A minibinder against a bacterial phosphoribosylaminoimidazole-succinocarboxamide synthase

The surface covered by this binder was a patchwork of strands, loops and short stretches of helix. The strands offered leucine, tyrosine and phenylalanine side chains, while the loops added serines, aspartates and an arginine. It belonged to our target, the bacterial enzyme phosphoribosylaminoimidazole-succinocarboxamide synthase.

The target sequence was: MAPNHGALLYEGKAKRVYYTDNSDEFLVHFKNDATAFNAKKHAQLEGKGSLNCEISTEIFKLLERNGIATHFLNLEDDCWMLVQRVDVIPIEIVIRNIASGSLCKQTPIAPGTELSRPLMDLYLKDDVLEDPLLTEERIDLLNLLSSSQRKEIQRLSLRVNDCLKEFMKGLDLLLVDFKLEMGFNGSGQLLIADEISPDSCRIWDLKTNDQDDRILDKDRFRKDLGGVLEGYSEILRRIKAFNS

The starting minibinder, 73 residues long, was: SKRKAGKLRYLAYRMRMNVKEIEHLYNIYISLVESGKFTPEQIKEMKAVLRAIRDVIKRLIRLIRQYQAVAAQ

A model of the two together, with the target as the first chain:
């Protein structure tokens, strides 16, 4: 049942964000919309919103048990999440453990290559420019982060990666890469925001070597492999079985 | 300094985001007023929007003070 919410703050590709009676808290509605290629590919996948919301909830709880602060406050319904307001940093952070996606399109590295250490890519959050890759010099030019803030974000992102890799391995899942968004709350604390779900991660099943069947994340939608919700459901099933 | 300039630009970015939020809330409020209905439920919603505007303005004032403090360093 949808919780009581205030006015719409904004609607994104996959989520709606609403005011609450507390100006430091928002309600996030996880939609069933699947989008890829900067919204050029779109579909409605019944149940996707609740799967991502529940998976993100479990991952945020895991991160907080490991001392990593997130914006998560409560799961209000299977597709509604209560979160802290943050001033979102206009940067997407991608941590890569195995070469896939844009890395393989922009370098000669073969897909599936295990990286000797995690790679952190930073992208400007700008839909018009289609989230271009940032270099340290462009971050400085645009004054997006101080050097100390960049180091703090890197340290936190690598802690998240270590935590998630171990968790996923315990589920017979391989964490290939994932996206993070971060922001500062009213007291200046840096929080993990947005979501961590099969929409924002590449996750391969370790129980199979088939290169298409192992994909349990949004790459199934991007590549027209079918079985998108089945992949998301399998991830949630393993998480719930582990927690039982 | 380069660090000071970066802090000032990030604070200015945050100030701009708060201004955009005020504009959004103002548009919601105006839409409610233009409907002309003023039912008890609509009045409750109008009050909630005004409280949200007040809170964003308070945050914007804090950001301006932070900007001034960094600029004076």
């Amino acid at each position: 049942m949808a919780p009581n919410h205030g006015a719409l703050l904004y609607e994104g590709k996959a989520k709606r964000v609403y005011y609450t009676d507390n100006s430091d808290e928002f309600l996030v509605h996880f939609k069933n919309d699947a989008t890829a290629f900067n919204a050029k590919k779109h579909a409605q996948l019944e149940g996707k919103g609740s799967l991502n919301c529940e998976i993100s909830t479990e991952i945020f709880k895991l991160l907080e048990r490991n001392g990593i602060a997130t914006h998560f406050l409560n799961l209000e319904d299977d597709c509604w999440m209560l979160v802290q307001r943050v001033d979102v940093i206009p940067i997407e952070i991608v941590i890569r453990n195995i070469a896939s996606g844009s890395l393989c399109k922009q370098t000669p590295i073969a897909p599936g290559t295990e990286l000797s250490r995690p790679l952190m890519d930073l992208y400007l959050k700008d839909d018009v420019l289609e989230d271009p890759l940032l270099t340290e010099e462009r971050i400085d030019l645009l004054n997006l982060l101080s050097s100390s803030q960049r180091k703090e974000i890197q340290r936190l992102s690598l802690r998240v990666n270590d935590c998630l890799k171990e968790f996923m391995k315990g589920l017979d899942l391989l964490l290939v890469d994932f996206k993070l968004e971060m922001g500062f709350n009213g007291s200046g604390q840096l929080l993990i925001a947005d979501e961590i779900s099969p929409d924002s991660c590449r996750i391969w099943d370790l129980k199979t070597n088939d290169q298409d069947d192992r994909i349990l994340d949004k790459d199934r939608f991007r590549k027209d492999l079918g079985g998108v919700l089945e992949g998301y459901s399998e991830i949630l099933r393993r998480i719930k079985a582990f927690n039982s | 300094s380069k660090r000071k300039a970066g802090k000032l630009r990030y604070l200015a970015y945050r100030m701009r985001m708060n201004v955009k939020e005020i504009e959004h809330l103002y548009n919601i409020y105006i839409s409610l007023v233009e409907s002309g209905k003023f039912t008890p439920e609509q009045i409750k919603e109008m009050k909630a929007v005004l409280r949200a505007i007040r809170d964003v303005i308070k945050r914007l004032i804090r950001l301006i003070r932070q900007y001034q403090a960094v600029a004076a360093q």

The binder's first helix supplied most of the interface, and its second reached the loop carrying the target's Ser23 and Asp24. Each mutant was made from, and compared with, the best design up to that point, which I'll call the baseline. All structures and binding effects here were computed, so experiments might show something different.

The first mutant changed arginine 9 to asparagine and arginine 59 to tyrosine. With these changes, the prediction went, the binder might well bind far less avidly. Arg9 had rested against the target's Asn143, and Arg59 had formed a salt bridge with the target's Asp24, despite lying near the like charge of its Arg85. Losing that bridge may have hurt, but the mutant could not be placed reliably on the target.

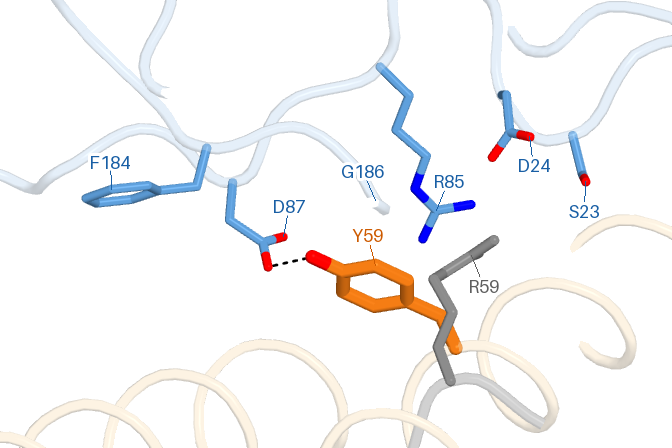
Arginine 59 to tyrosine, with the old side chain in gray, the new one in orange, and target residues including Ser23, Asp24 and Arg85 in blue. Throughout, dashed lines are the polar contacts of just the one model drawn; a bond that most other predictions lack is treated as absent in the text.

Changing histidine 24 to tyrosine and arginine 59 to tryptophan was predicted to render the binder less potent than the baseline. His24 had hydrogen-bonded to the backbone of the target's Leu8 and Leu9. No dependable pose emerged, but a longer tyrosine might not reproduce those bonds, and tryptophan had no charge to offer the target's Asp24.

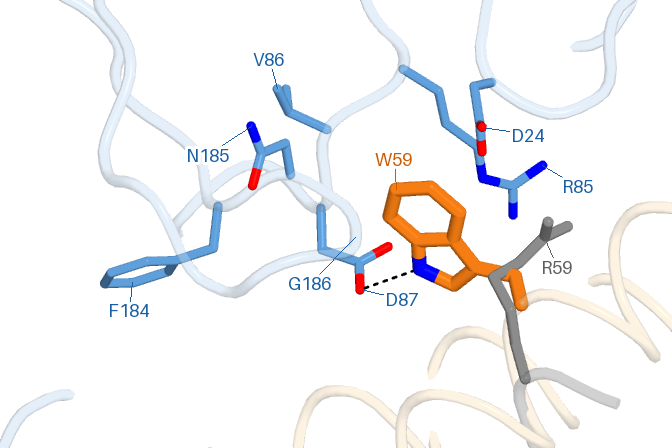
Arginine 59 to tryptophan, near the target's Asp24, Arg85 and Asp87.

As a variant of the baseline, the mutant taking glutamate 21 to aspartate and aspartate 55 to glutamate was a weaker predicted binder. Glu21 had touched the target's Leu9, hydrogen-bonded to its Tyr19 and paired with its Arg85, while Asp55 had hydrogen-bonded to the target's Ser23. The new contacts were uncertain. Both changes preserved charge, which suggested that reach mattered at one or both positions.

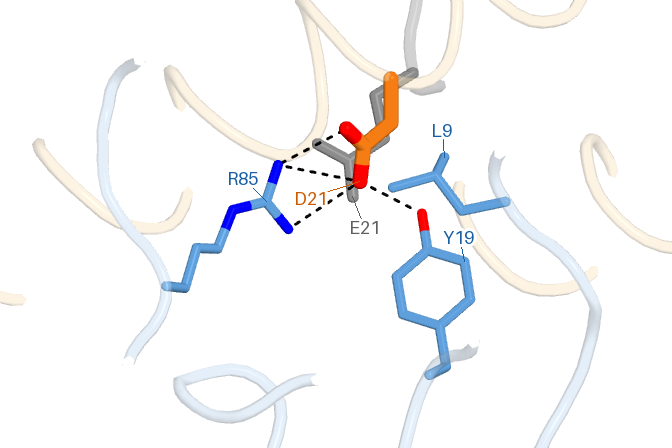
Glutamate 21 to aspartate, beside the target's Leu9, Tyr19 and Arg85.

Probably, changing leucine 25 to isoleucine and isoleucine 28 to methionine left the binder holding far less tightly, going by the prediction. Leu25 had lain against the target's Tyr19, and Ile28 against its Ala7. Both positions stayed hydrophobic, so shape may have been the difficulty, though there was no trustworthy structure to show it.

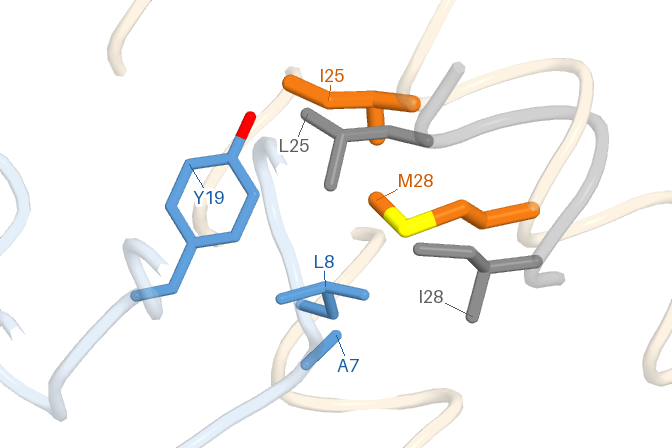
Leucine 25 to isoleucine and isoleucine 28 to methionine, with the target's Ala7, Leu8 and Tyr19.

For histidine 24 to valine together with arginine 59 to tryptophan, the computed verdict was a setback. The binder's position was unresolved, but a valine side chain could not make histidine's hydrogen bonds to the target backbone. Tryptophan again removed the salt bridge to the target's Asp24, so the cost of replacing His24 alone remained unknown.

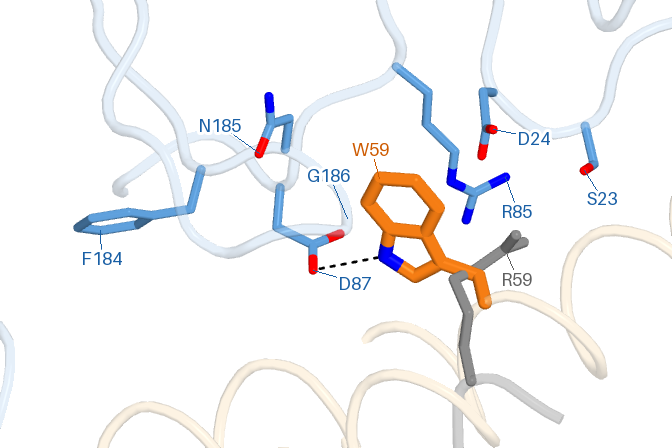
Arginine 59 to tryptophan, among the target's Ser23, Asp24, Arg85 and Phe184.

With arginine 9 changed to glutamate and tyrosine 13 to glutamine, the modelled binder might well be far less avid. The first change reversed the charge beside the target's Asn143, and the second removed a ring that had sat against its Pro90. Aromatic rings often pair well with proline, a plausible loss here, although the mutant's own contacts could not be established.

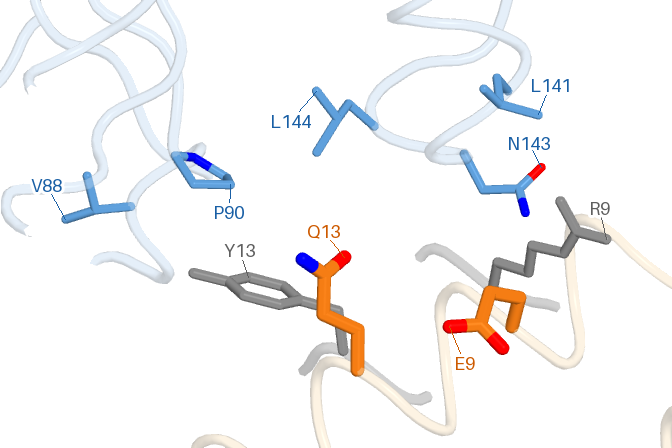
Arginine 9 to glutamate and tyrosine 13 to glutamine, near the target's Pro90, Leu141 and Asn143.

Changing arginine 9 to histidine and isoleucine 28 to phenylalanine was expected to render the binder far less potent. Histidine may have been too short to reach the target's Asn143, or phenylalanine too bulky beside its Ala7. Without a credible pose, these remained guesses. The starting design was still the baseline.

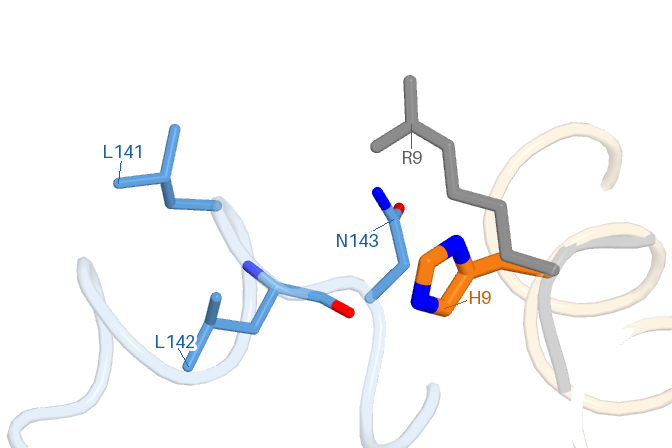
Arginine 9 to histidine, laid onto the baseline's pose beside the target's Leu141, Leu142 and Asn143.

As a variant of that baseline, the mutant taking arginine 3 to glutamate and alanine 52 to leucine was a far stronger predicted binder. Neither original residue had made a steady contact. Glu3 now lay against the target's Ser146 and hydrogen-bonded to the backbone of Ser147 and Ser148, as well as the Ser148 side chain. Those serines began a helix, where exposed backbone amides generally welcome a negative charge. Leu52 reached the target's Tyr19 and Ser23, apparently filling space that alanine had left open. Elsewhere, the binder's Tyr10 gained contact with the target's Ile89 and a hydrogen bond to its Asp87 backbone. The credit could not be divided between the two changes, and both went into the new baseline.

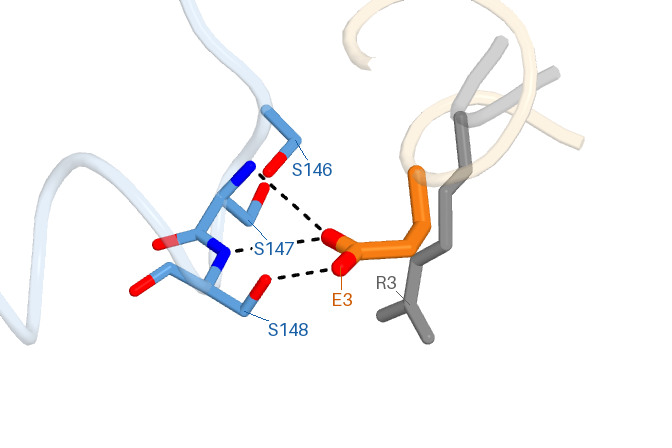
Arginine 3 to glutamate, with the target's Ser146, Ser147 and Ser148.

Changing glutamate 21 to glutamine and leucine 52 to phenylalanine probably left the binder far less tightly bound, as modelled. Glutamine kept glutamate's length but lacked the charge that had paired with the target's Arg85, and phenylalanine may have crowded the target's Tyr19 and Ser23. The complex was too uncertain to confirm either idea.

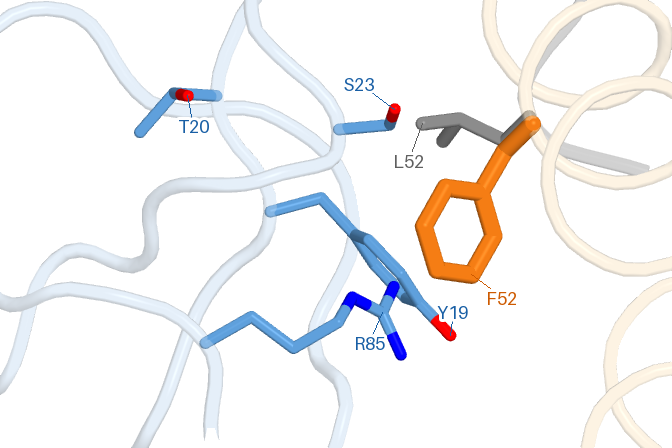
Leucine 52 to phenylalanine, overlaid on the baseline's pose near the target's Tyr19, Thr20, Ser23 and Arg85.

For glutamate 21 to leucine with arginine 59 to lysine, the prediction amounted to a large setback. Leucine could keep neither the hydrogen bond to the target's Tyr19 nor the salt bridge to its Arg85. In this baseline, Arg59 had hydrogen-bonded to the target's Ser23, at both side chain and backbone, while pairing with Asp24. Lysine retained the charge but perhaps could not span that network. No reliable placement was found.

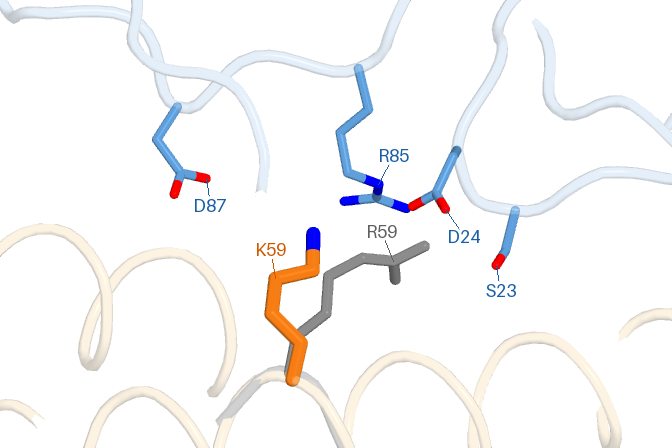
Arginine 59 to lysine, set on the baseline's pose with the target's Ser23, Asp24, Arg85 and Asp87.

With glutamate 3 changed to threonine and alanine 5 to threonine, the binder might well bind far less avidly, the computation suggested. Thr3 lost glutamate's hold on the target's Ser146 through Ser148, and Thr5 made no lasting contact where alanine had grazed the target's Asn143. The binder's Arg9 and Tyr13 gained hydrogen bonds, but its Tyr10 and Glu21 slipped off the target's Ile89 and Leu9, respectively. The lost serine bonds seemed the likeliest cause, though a cost from Thr5 could not be excluded.

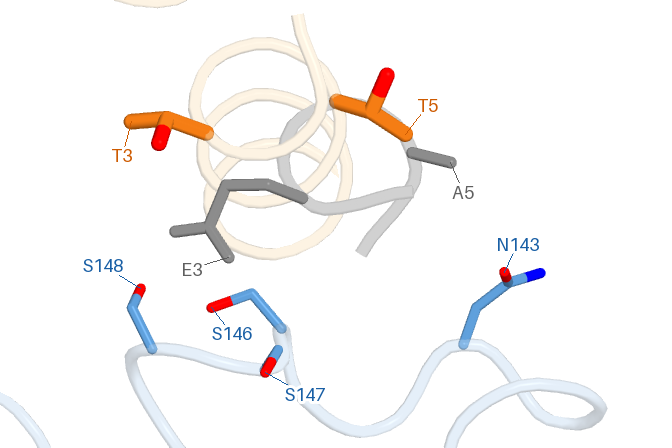
Glutamate 3 to threonine and alanine 5 to threonine, near the target's Asn143, Ser146, Ser147 and Ser148.

Changing tyrosine 10 to leucine and asparagine 18 to histidine was predicted to render the binder more potent than the baseline. Leu10 gave up the hydrogen bond to the target's Asp87 backbone but stayed against its Ile89 and Phe184, and the binder's Arg14 now reached Phe184 too. His18, like the asparagine before it, only brushed Asp87. Leucine may have suited this hydrophobic patch better, but neither change was tested alone. Both were carried forward as the new baseline.

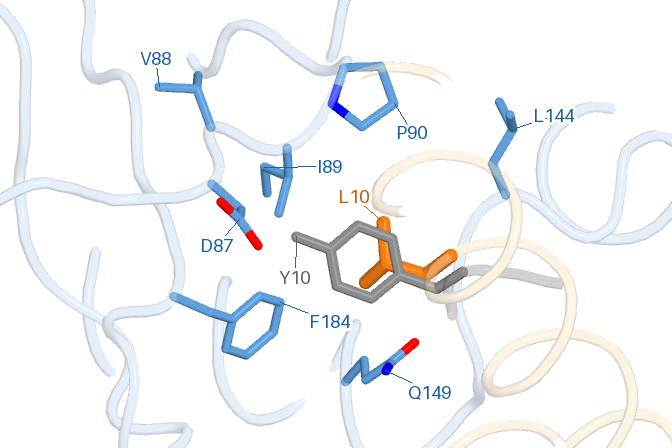
Tyrosine 10 to leucine, among the target's Asp87, Ile89, Pro90 and Phe184.

As a variant of this baseline, the mutant taking tyrosine 13 to isoleucine and arginine 59 to valine was computed to be a far weaker binder. Ile13 still met the target's Pro90, and the binder's Met17 gained contact with the target's Asp87. Val59, however, lost arginine's links to the target's Ser23, Asp24 and Arg85. That pointed toward position 59, without clearing position 13.

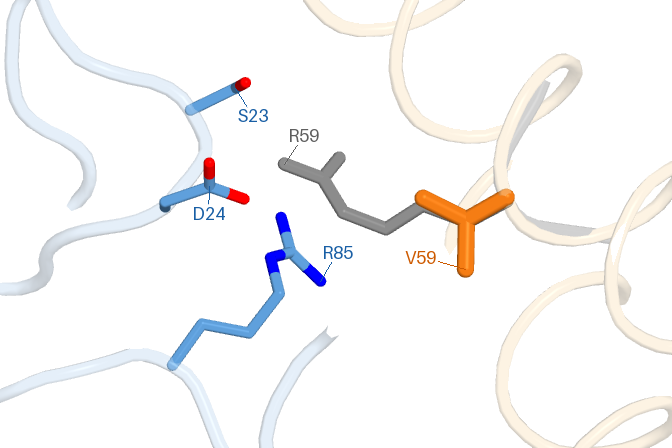
Arginine 59 to valine, with the target's Ser23, Asp24 and Arg85.

Probably, changing glutamate 3 to aspartate and glutamate 21 to tyrosine left the modelled binder with a far looser grip. Its placement was unclear, so I can only infer why. The shorter aspartate may have fallen short of the target's Ser146 through Ser148, while tyrosine put a bulky, neutral ring where glutamate had engaged the target's Tyr19 and Arg85.

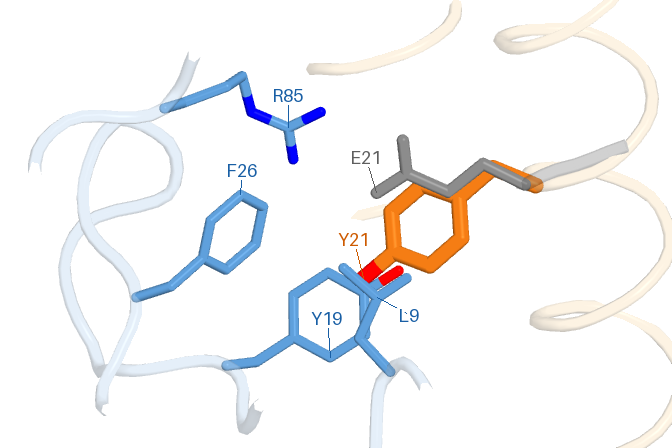
Glutamate 21 to tyrosine, laid onto the baseline's pose beside the target's Leu9, Tyr19, Phe26 and Arg85.

For leucine 52 to valine with arginine 59 to threonine, the predicted result was a setback. Val52 still touched the target's Tyr19 and Ser23, whereas Thr59 had no steady partner. Threonine could form hydrogen bonds in principle, but it apparently lacked the reach, as well as the charge, to engage the target's Ser23 and Asp24.

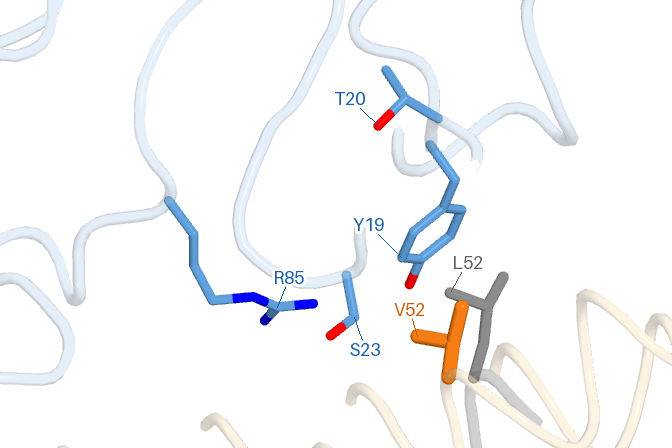
Leucine 52 to valine, near the target's Tyr19, Thr20, Ser23 and Arg85.

The best design overall therefore combined arginine 3 to glutamate, tyrosine 10 to leucine, asparagine 18 to histidine and alanine 52 to leucine. It was predicted to bind far better than the start, with a confidently modelled interface.

Its sequence was: SKEKAGKLRLLAYRMRMHVKEIEHLYNIYISLVESGKFTPEQIKEMKAVLRLIRDVIKRLIRLIRQYQAVAAQ

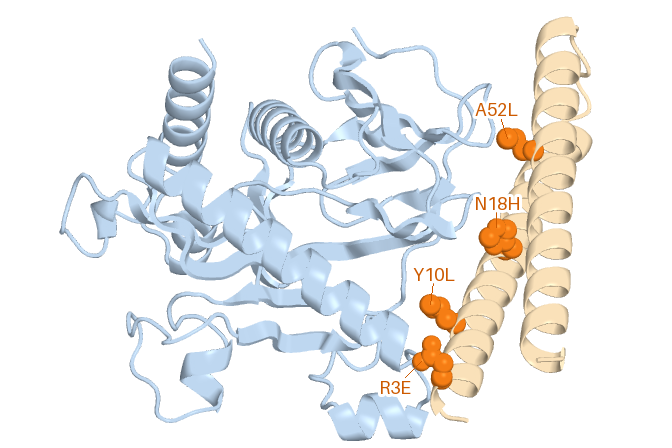
The whole final complex, with the target in pale blue, the binder in pale orange, and side chains that differ from the start as orange spheres.

So what did this target want from a binder? Because changes came in pairs, the lessons for single positions were inferences. The predictions favored glutamate at binder position 3 for the target's Ser146 through Ser148, glutamate at 21 for its Tyr19 and Arg85, and arginine at 59 for its Ser23 and Asp24. Alongside these polar anchors, they favored leucine at 10 against the target's Ile89 and Phe184, and leucines at 25 and 52 against its Tyr19. The binder's Lys2 and Arg14 added salt bridges to the target's Asp140 and Asp87, while the binder's Arg9, His24 and Asp55 supplied hydrogen bonds and its Tyr13 covered the target's Pro90.

The predictions disfavored mutants that shortened or neutralized the polar anchors, replaced Arg9, or put aromatic rings at binder positions 21, 28, 52 or 59. Keeping a side chain's charge or hydrophobic character was no guarantee, since this surface appeared to ask for a particular length and shape as well.